# A minibinder against a SnoaL-like protein

The target was a SnoaL-like domain-containing protein from Actinomycetes, and the sequence used may represent one domain of it.

Target sequence: MTIKQLTLHAFQEFANGNLEPLRPLLHENFVEHNPNNPSGRDAFIESIAQAPVAAAELTLHRVIADDTHVVVHYLMTTPGTTQSVVDIWRFENHQIVEHWDVVQQL

The site comprised the edge of a β-strand and a neighbouring helix. An edge strand offers backbone groups for hydrogen bonding, so a binder can recognize it through both main chain and side chains. The binder was a 65-residue miniprotein.

Starting sequence: MSAEFEAIRARLLSIRERTEPGDIVIVRFTSDSGKRTPAYQLEIAEMTDEEIEAQAEEVYRALYQ

Co-folded model of the target and the binder:
């Protein structure tokens, strides 16, 4: 599977409430650049399990990838709130090693 | 049609209204009793009214049958 396909599969499994496919996809020393999320594979998974994105309706506008990065531009909709999000995932050897995001409140 | 079915259809129509061609929507539905569907992955901007109806029937079946 390409890194683009891996990322899309993870979004789909996450939406079903299944976080276990993310565990092998994340490098154990995964680095998070958003100060509201922890670095480290297991800490990151625990954090997003409790985050609004876990219960949100997701509208994926575009997924853009090169050999090392996947960018997902999507809407995250919860009651009364819609955010436009850009996630940037960097891969090495088919594992996610870094993440950034940009969030616009709509 | 039931009130529950109409609510499902209305939500799907609302989602279609605010999506663009090529968008992929990932969404779960929840019944009044708290039963939830699996997540559906939908290219809903391009769905016809007939396809919306069929999707609403599937969701209704998943929640109430």
């Amino acid at each position: 599977m390409t890194i683009k396909q891996l990322t899309l599969h993870a979004f789909q499994e996450f939406a079903n409430g299944n976080l276990e496919p993310l565990r092998p996809l994340l490098h154990e020393n995964f680095v998070e650049h958003n100060p509201n999320n922890p670095s480290g594979r297991d800490a990151f998974i625990e954090s997003i399990a409790q985050a609004p994105v876990a219960a949100a309706e997701l509208t994926l506008h575009r997924v853009i990838a090169d050999d090392t990065h996947v960018v997902v531009h999507y809407l995250m909709t919860t009651p009364g709130t819609t955010q436009s999000v850009v996630d940037i995932w960097r891969f090495e050897n088919h594992q996610i090693v870094e993440h950034w995001d940009v969030v616009q409140q709509l | 049609m039931s009130a529950e079915f109409e609510a499902i259809r209305a939500r799907l129509l609302s989602i279609r209204e605010r999506t663009e061609p090529g968008d992929i929507v990932i969404v779960r539905f929840t019944s009044d009793s708290g039963k939830r569907t699996p997540a559906y992955q939908l290219e809903i901007a391009e769905m016809t009214d007939e396809e919306i109806e069929a999707q609403a029937e599937e969701v209704y079946r998943a929640l109430y049958q």

All structures and outcomes here were computed, and none was measured.

In the starting model, the binder's first strand ran along the target's, with binder Ile24 and Ile26 hydrogen-bonded backbone to backbone with target Leu60 and Leu58, respectively. Arg11 and Arg18, on the binder's first helix, formed salt bridges with target Glu57. Binder Asp23 met target Thr59 and His61, and binder Ala39 lay against the target helix. Each round introduced mutations into the best design so far, called the reference, and was judged against it.

## Round 1: valine 25 to tryptophan, isoleucine 26 to valine

Changing valine 25 to tryptophan and isoleucine 26 to valine was predicted to make binding far weaker. In the binder's first strand, Val25 had rested on target Thr59, and Ile26 on target Phe11, Ala15 and Leu60. The variant could not be placed reliably. The large indole may have crowded the strand, or the shorter valine may have underfilled a hydrophobic patch; the pairing left this unresolved. Neither mutation was kept.

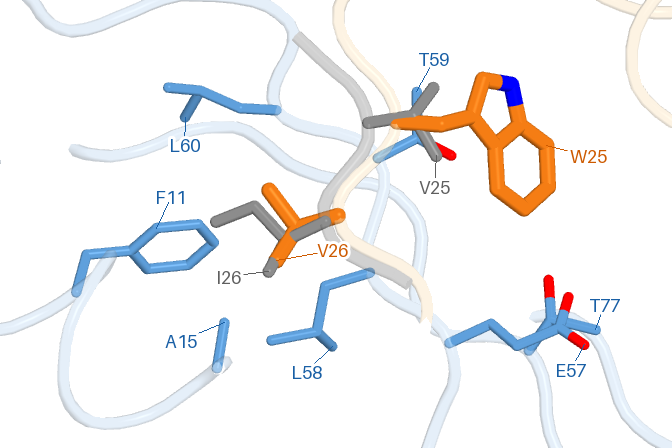
Binder positions 25 (valine to tryptophan) and 26 (isoleucine to valine) near target Phe11, Ala15 and Glu57 to Leu60, with old side chains gray, new ones orange and target residues blue. The close-ups each come from a single predicted structure, whose polar contacts are dashed; the text goes by what most predictions agree on, which may be fewer bonds.

## Round 2: isoleucine 26 to leucine, proline 38 to alanine

Isoleucine 26 to leucine, together with proline 38 to alanine, was predicted to be tolerated, with little change in binding. Leucine, a hydrophobe of the same size, preserved the strand's contacts and added packing on target Leu58. In the binder's loop, Pro38 had grazed target Asn16, whereas alanine made no lasting contact. Binder Arg28 gained a hydrogen bond to the backbone of target Ala54, but binder Ala39 lost its hold on target Ala15 and Asn16. Gains and losses may have cancelled, and the reference stood.

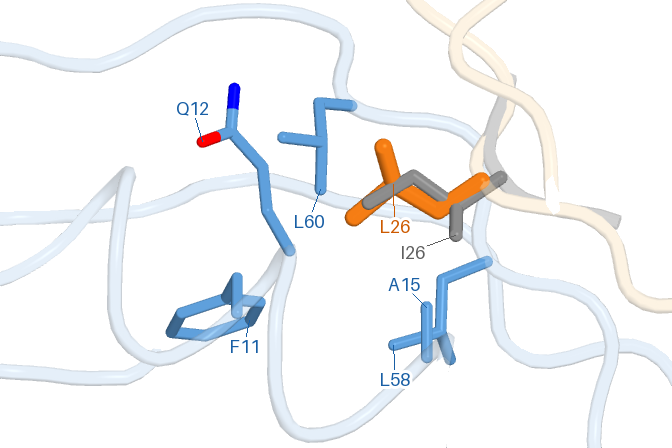
Isoleucine 26 to leucine, with target Phe11, Gln12, Ala15, Leu58 and Leu60.

## Round 3: isoleucine 24 to leucine, proline 38 to serine

The variant combining isoleucine 24 to leucine with proline 38 to serine was a poorer predicted binder. Binder Ile24 had paired its backbone with target Leu60, and Pro38 had brushed target Asn16, but the new arrangement was uncertain. Leucine favors strands less than isoleucine does, and serine is more flexible than proline. Either could have mattered, and both were discarded.

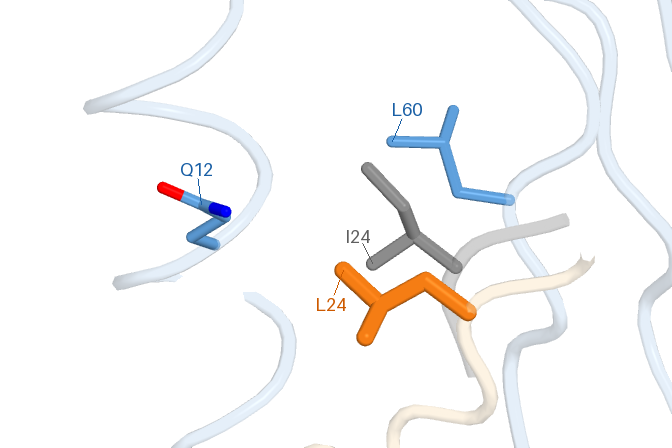
Isoleucine 24 to leucine, with target Gln12 and Leu60.

## Round 4: arginine 28 to valine

With arginine 28 changed to valine, the design was predicted to bind worse. This residue of the binder's first strand had only skimmed target Ala15, Asn16 and Gly17, yet without it no dependable complex emerged. Such faint contacts did not explain the loss. Arginine stayed in the reference.

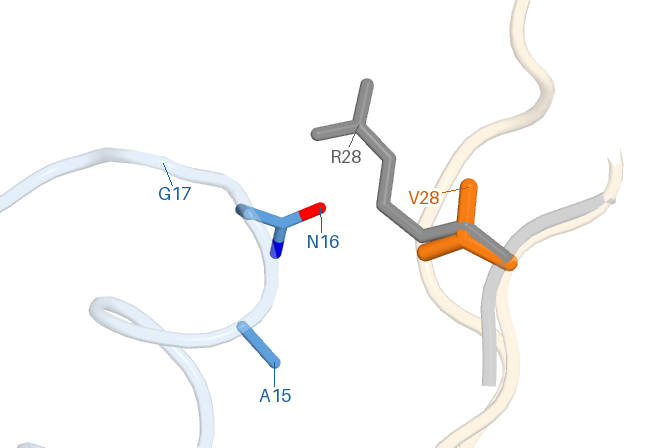
Arginine 28 to valine, with the variant laid onto the earlier design's pose beside target Ala15, Asn16 and Gly17.

## Round 5: isoleucine 24 to threonine

Isoleucine 24 to threonine was predicted to be damaging and was dropped. The original backbone bond to target Leu60 could no longer be assessed, because the binder's position was doubtful. Threonine retains β-branching but is smaller and more polar, so a strand-friendly shape alone appeared insufficient.

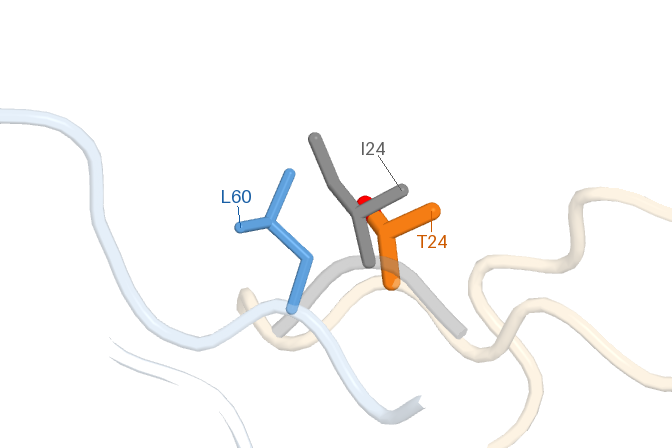
Isoleucine 24 to threonine, beside target Leu60.

## Round 6: isoleucine 24 to valine

Changing isoleucine 24 to valine also gave weaker predicted binding. Valine is both β-branched and hydrophobic, just one methylene smaller, yet the variant had no well-defined placement. Since Ile24 met target Leu60 through its backbone, its side chain may have served indirectly, bracing the binder's strand for pairing. Isoleucine was retained.

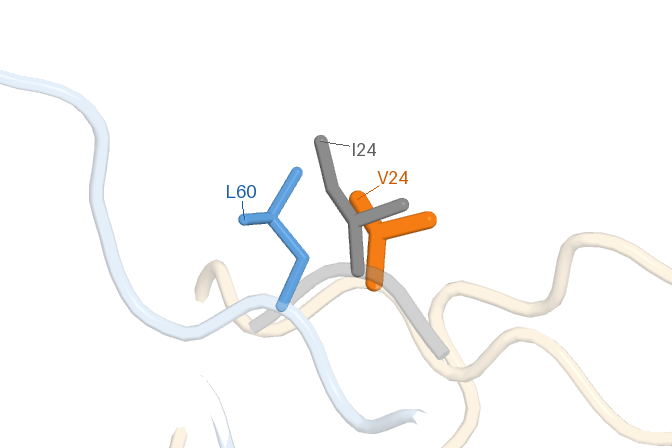
Isoleucine 24 to valine, beside target Leu60.

## Round 7: isoleucine 15 to valine, glutamine 41 to asparagine

Isoleucine 15 to valine, made with glutamine 41 to asparagine, yielded a design predicted to bind more weakly. Ile15, in the binder's first helix, had packed on target Glu57, while Gln41, in its second strand, had only just reached target Gln12. The variant's docking was unclear. Each mutation shortened a side chain and may have cost it reach, but neither could be blamed individually. Both were set aside.

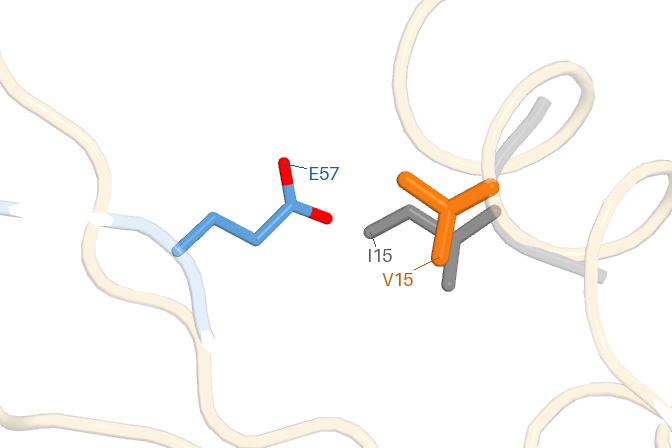
Isoleucine 15 to valine, beside target Glu57.

## Round 8: arginine 18 to asparagine

Arginine 18 to asparagine was predicted to bind far worse. Arg18 had extended from the binder's helix to form a salt bridge with target Glu57, and the variant found no convincing position. Short, neutral asparagine supplies neither the reach nor the charge, suggesting that this ion pair helped anchor the binder. The reference was unchanged.

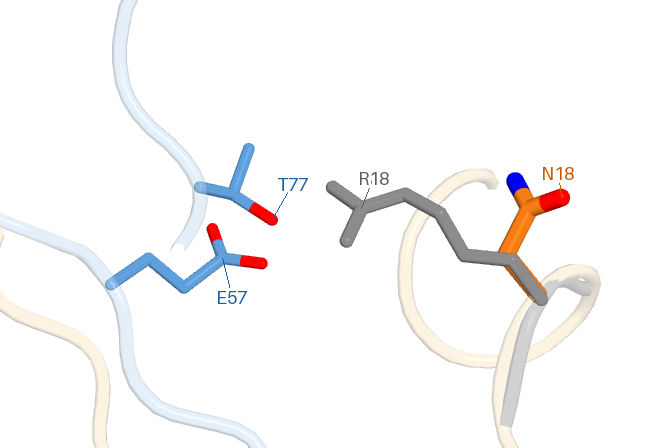
Arginine 18 to asparagine, with the variant laid onto the earlier design's pose near target Glu57 and Thr77.

## Round 9: glutamate 20 to arginine

Glutamate 20 to arginine produced a better predicted binder, which became the reference. Neither side chain at this binder loop position kept steady contact with the target, so direct contacts offered no explanation. Reversing the charge might have improved longer-range attraction to a target rich in acidic residues, or altered the loop itself.

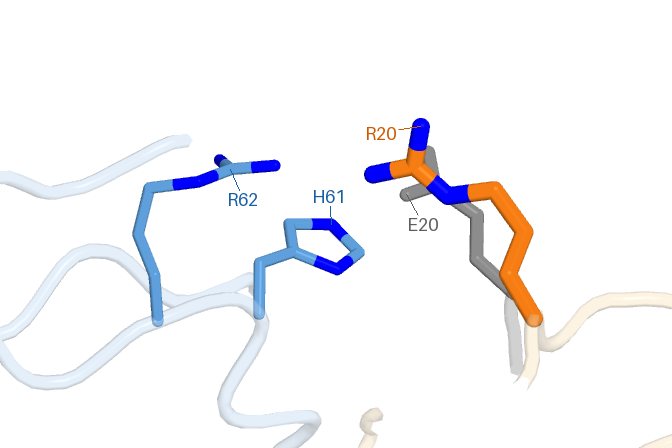
Glutamate 20 to arginine, with target His61 and Arg62.

## Round 10: threonine 37 to serine, glutamine 41 to methionine

Together, threonine 37 to serine and glutamine 41 to methionine were predicted to be advantageous, and both entered the reference. Binder loop position 37 had no persistent target contact before or after. At position 41, methionine packed on target Gln12, which glutamine had merely grazed. Binder Ile26 also gained packing on target Leu58, and binder Arg28 a hydrogen bond to the backbone of target Ala15. A flexible, nonpolar methionine plausibly suited the aliphatic part of Gln12, although its contribution was not separated from the serine's.

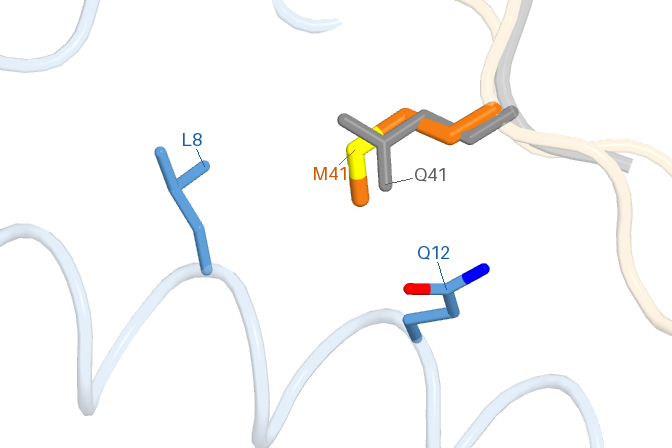
Glutamine 41 to methionine, with target Leu8 and Gln12.

## Round 11: proline 38 to serine

On its own, proline 38 to serine was predicted to weaken binding and was rejected. The proline's light touch on target Asn16 disappeared. Binder Arg28 also lost its packing and hydrogen bond with that residue, and binder Ala39 lost a backbone hydrogen bond to target Gln12. These losses suggested that serine disturbed the loop's seating. Alanine had been tolerated here alongside another mutation in round 2, so the proline ring may not have been strictly required.

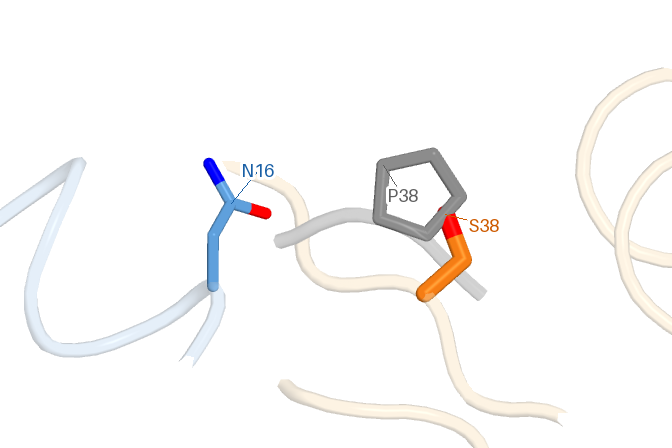
Proline 38 to serine, beside target Asn16.

## Round 12: isoleucine 15 to arginine

Changing isoleucine 15 to arginine gave a poorer predicted binder. Arginine kept the packing on target Glu57 while adding a salt bridge to it and a hydrogen bond to target Thr59, and binder Asp23 gained packing on target His61. These additions did not account for the result. With binder Arg11 and Arg18 already serving Glu57, another charge may have brought repulsion and a cost in shedding water. Isoleucine remained.

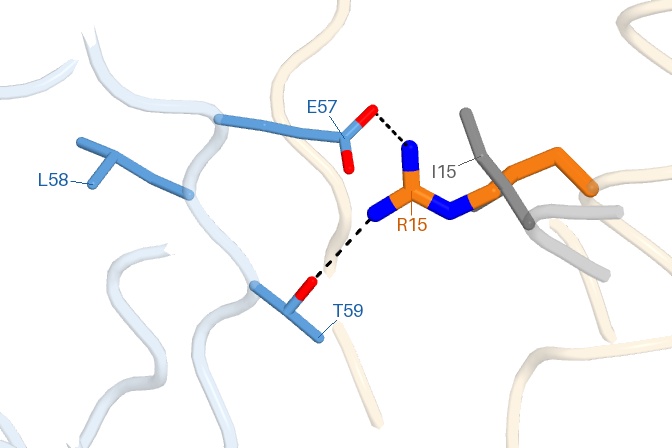
Isoleucine 15 to arginine, with target Glu57, Leu58 and Thr59.

## Round 13: arginine 36 to lysine

Arginine 36 to lysine was predicted to bind about as well as the reference, and was not adopted. Neither residue in this binder loop held a stable target contact, and the positive charge was conserved. Binder Arg28 lost its hydrogen bond to the backbone of target Ala15, apparently at little cost.

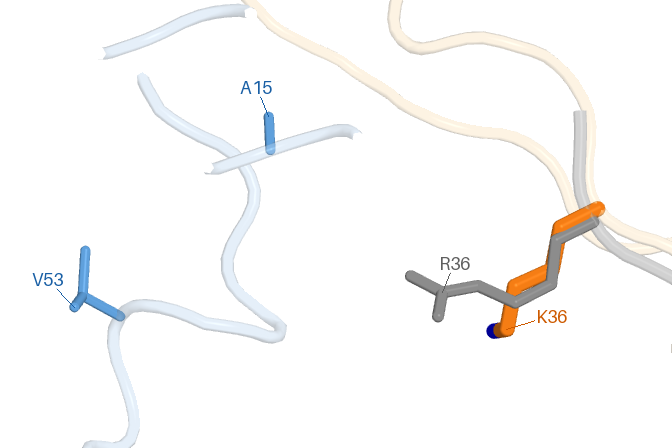
Arginine 36 to lysine, with target Ala15 and Val53.

## Round 14: arginine 28 to valine

Arginine 28 to valine, on the current reference, was predicted to bind more tightly and was carried forward. Arginine had packed on target Asn16 and hydrogen-bonded to the backbone of Ala15 and Asn16. Valine instead packed on target Ala15 and paired backbone to backbone with target Ala56, extending the strand pairing. Binder Arg11 gained a hydrogen bond to the Ala56 backbone, binder Arg36 one to the Ala15 backbone, and binder Ile26 packing on target Gln12.

A compact, β-branched residue probably let the strand lie closer. The same mutation had been unfavorable in round 4, however, so its benefit seemed to depend on one or more of the intervening changes at positions 20, 37 and 41.

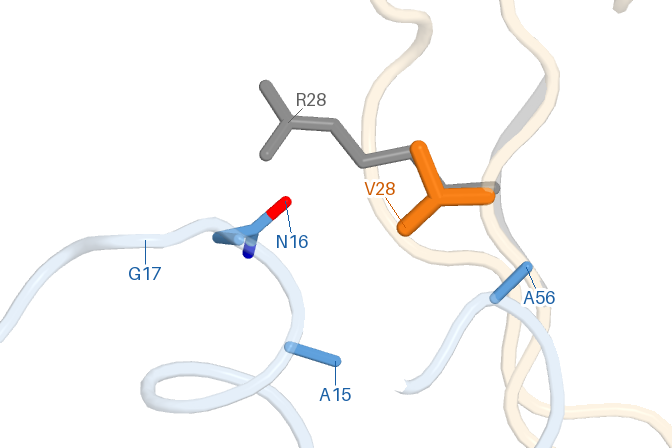
Arginine 28 to valine, with target Ala15, Asn16, Gly17 and Ala56.

## Round 15: alanine 39 to tyrosine

Alanine 39 to tyrosine was predicted to be severely damaging. The binder's alanine had nestled against target Ala15 and Asn16, with backbone hydrogen bonds to target Gln12 and Asn16. The tyrosine variant had no credible docked arrangement, probably because so close an approach left no room for an aromatic ring. Alanine was kept.

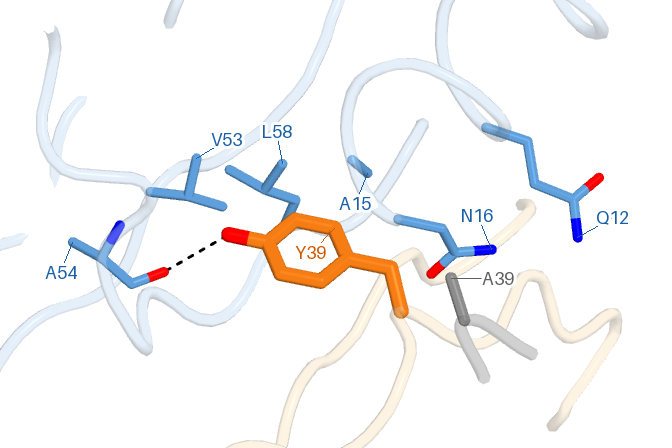
Alanine 39 to tyrosine, with target Gln12, Ala15, Asn16, Val53, Ala54 and Leu58.

## Round 16: proline 38 to serine

Proline 38 to serine, now alongside Val28, was predicted to bind far more weakly and was discarded. Proline had again made only marginal contact with target Asn16, yet the variant's placement was unresolved. As in round 11, serine may have unsettled the binder loop that presented Ala39.

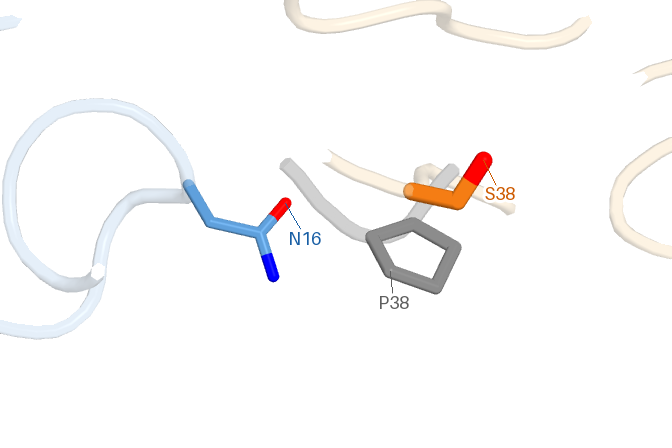
Proline 38 to serine, shown with target Asn16.

## Round 17: arginine 18 to glutamine, isoleucine 24 to tryptophan

Arginine 18 to glutamine with isoleucine 24 to tryptophan gave a much poorer predicted binder. The binder shifted, losing position 18's salt bridge to target Glu57 and position 24's backbone bond to target Leu60. Glutamine only brushed target Arg62, and tryptophan target His61. Binder Ile15 moved from Glu57 to target Thr59, while binder Arg11 traded its hydrogen bond with target Ala56 for one with Thr59. Both mutated positions had been sensitive before, so either could have caused the slip. Neither mutation was kept.

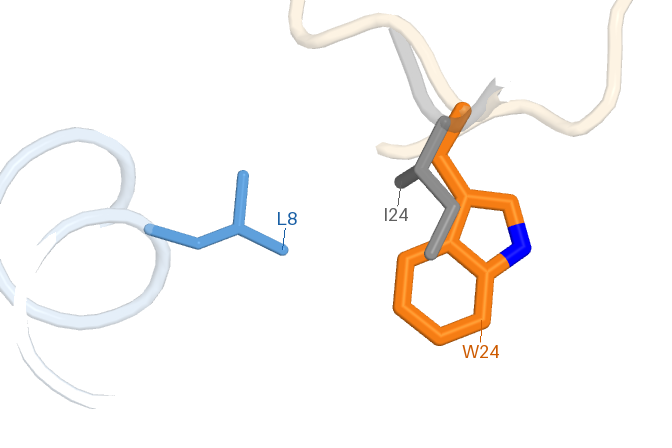
Isoleucine 24 to tryptophan, with the old binder laid onto the new pose and target Leu8 drawn.

## Round 18: aspartate 23 to glutamate, isoleucine 24 to serine

Aspartate 23 to glutamate and isoleucine 24 to serine were together predicted to bind far worse. Binder Asp23 had packed on target Thr59 and hydrogen-bonded to His61, whereas glutamate scarcely reached His61 and Arg62. Serine lost the backbone pairing with target Leu60. The binder shifted, Ile15 again moving to Thr59, and Arg18 lost its salt bridge with target Glu57. Losing isoleucine's support was a plausible cause, though the longer acid may have contributed. The reference stood.

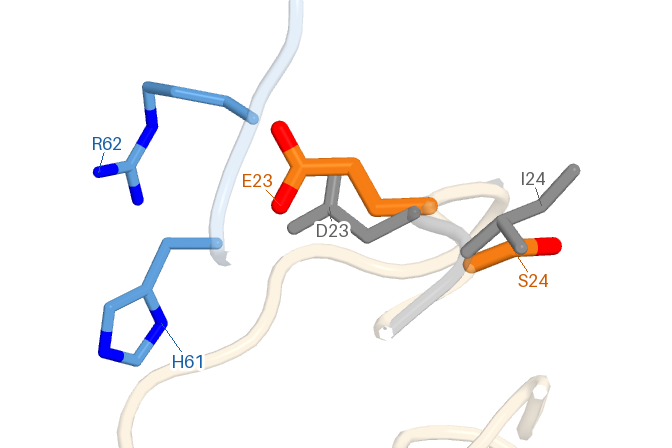
Aspartate 23 to glutamate and isoleucine 24 to serine, with the old binder laid onto the new pose near target His61 and Arg62.

## The final design

The best design came from round 14 and carried glutamate 20 to arginine, arginine 28 to valine, threonine 37 to serine and glutamine 41 to methionine. It was predicted to bind far better than the starting design, with a confidently modelled interface.

Final sequence: MSAEFEAIRARLLSIRERTRPGDIVIVVFTSDSGKRSPAYMLEIAEMTDEEIEAQAEEVYRALYQ

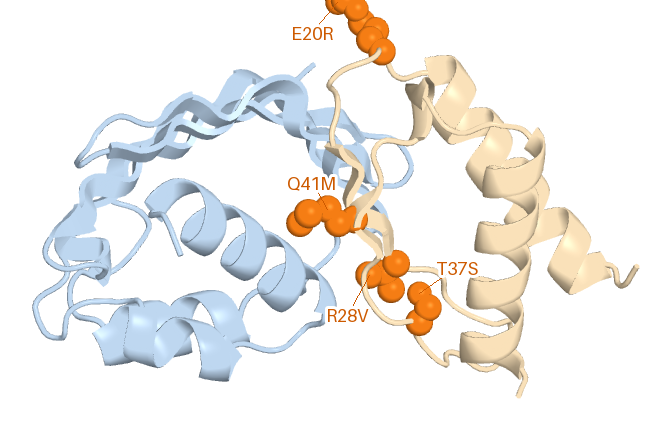
The whole final complex, with the target pale blue, the binder pale orange and side chains that differ from the start as orange spheres.

## What the target wants from a binder

The predictions favored a binder strand paired with target Leu60, Leu58 and Ala56 through binder positions 24, 26 and 28. Position 24 favored isoleucine over every replacement tried. Position 26 suited isoleucine, or possibly leucine, against target Phe11, Leu58 and Leu60. Position 28 favored valine, but only once the other retained mutations were present.

Around target Glu57, the favored arrangement was arginine at binder positions 11 and 18 with isoleucine at 15, while binder Asp23 met target His61. Against the target helix, the predictions favored a small residue at binder position 39, preceded by proline. Methionine at 41, introduced with Ser37, covered target Leu8 and Gln12 in the final model. Arginine at 20 helped without steady contact.

The predictions argued against a neutral amide at binder position 18, an extra arginine at 15, serine at 38 and aromatic bulk at 39. Added contacts did not guarantee better predicted binding, and residues that hardly touched the target could still matter.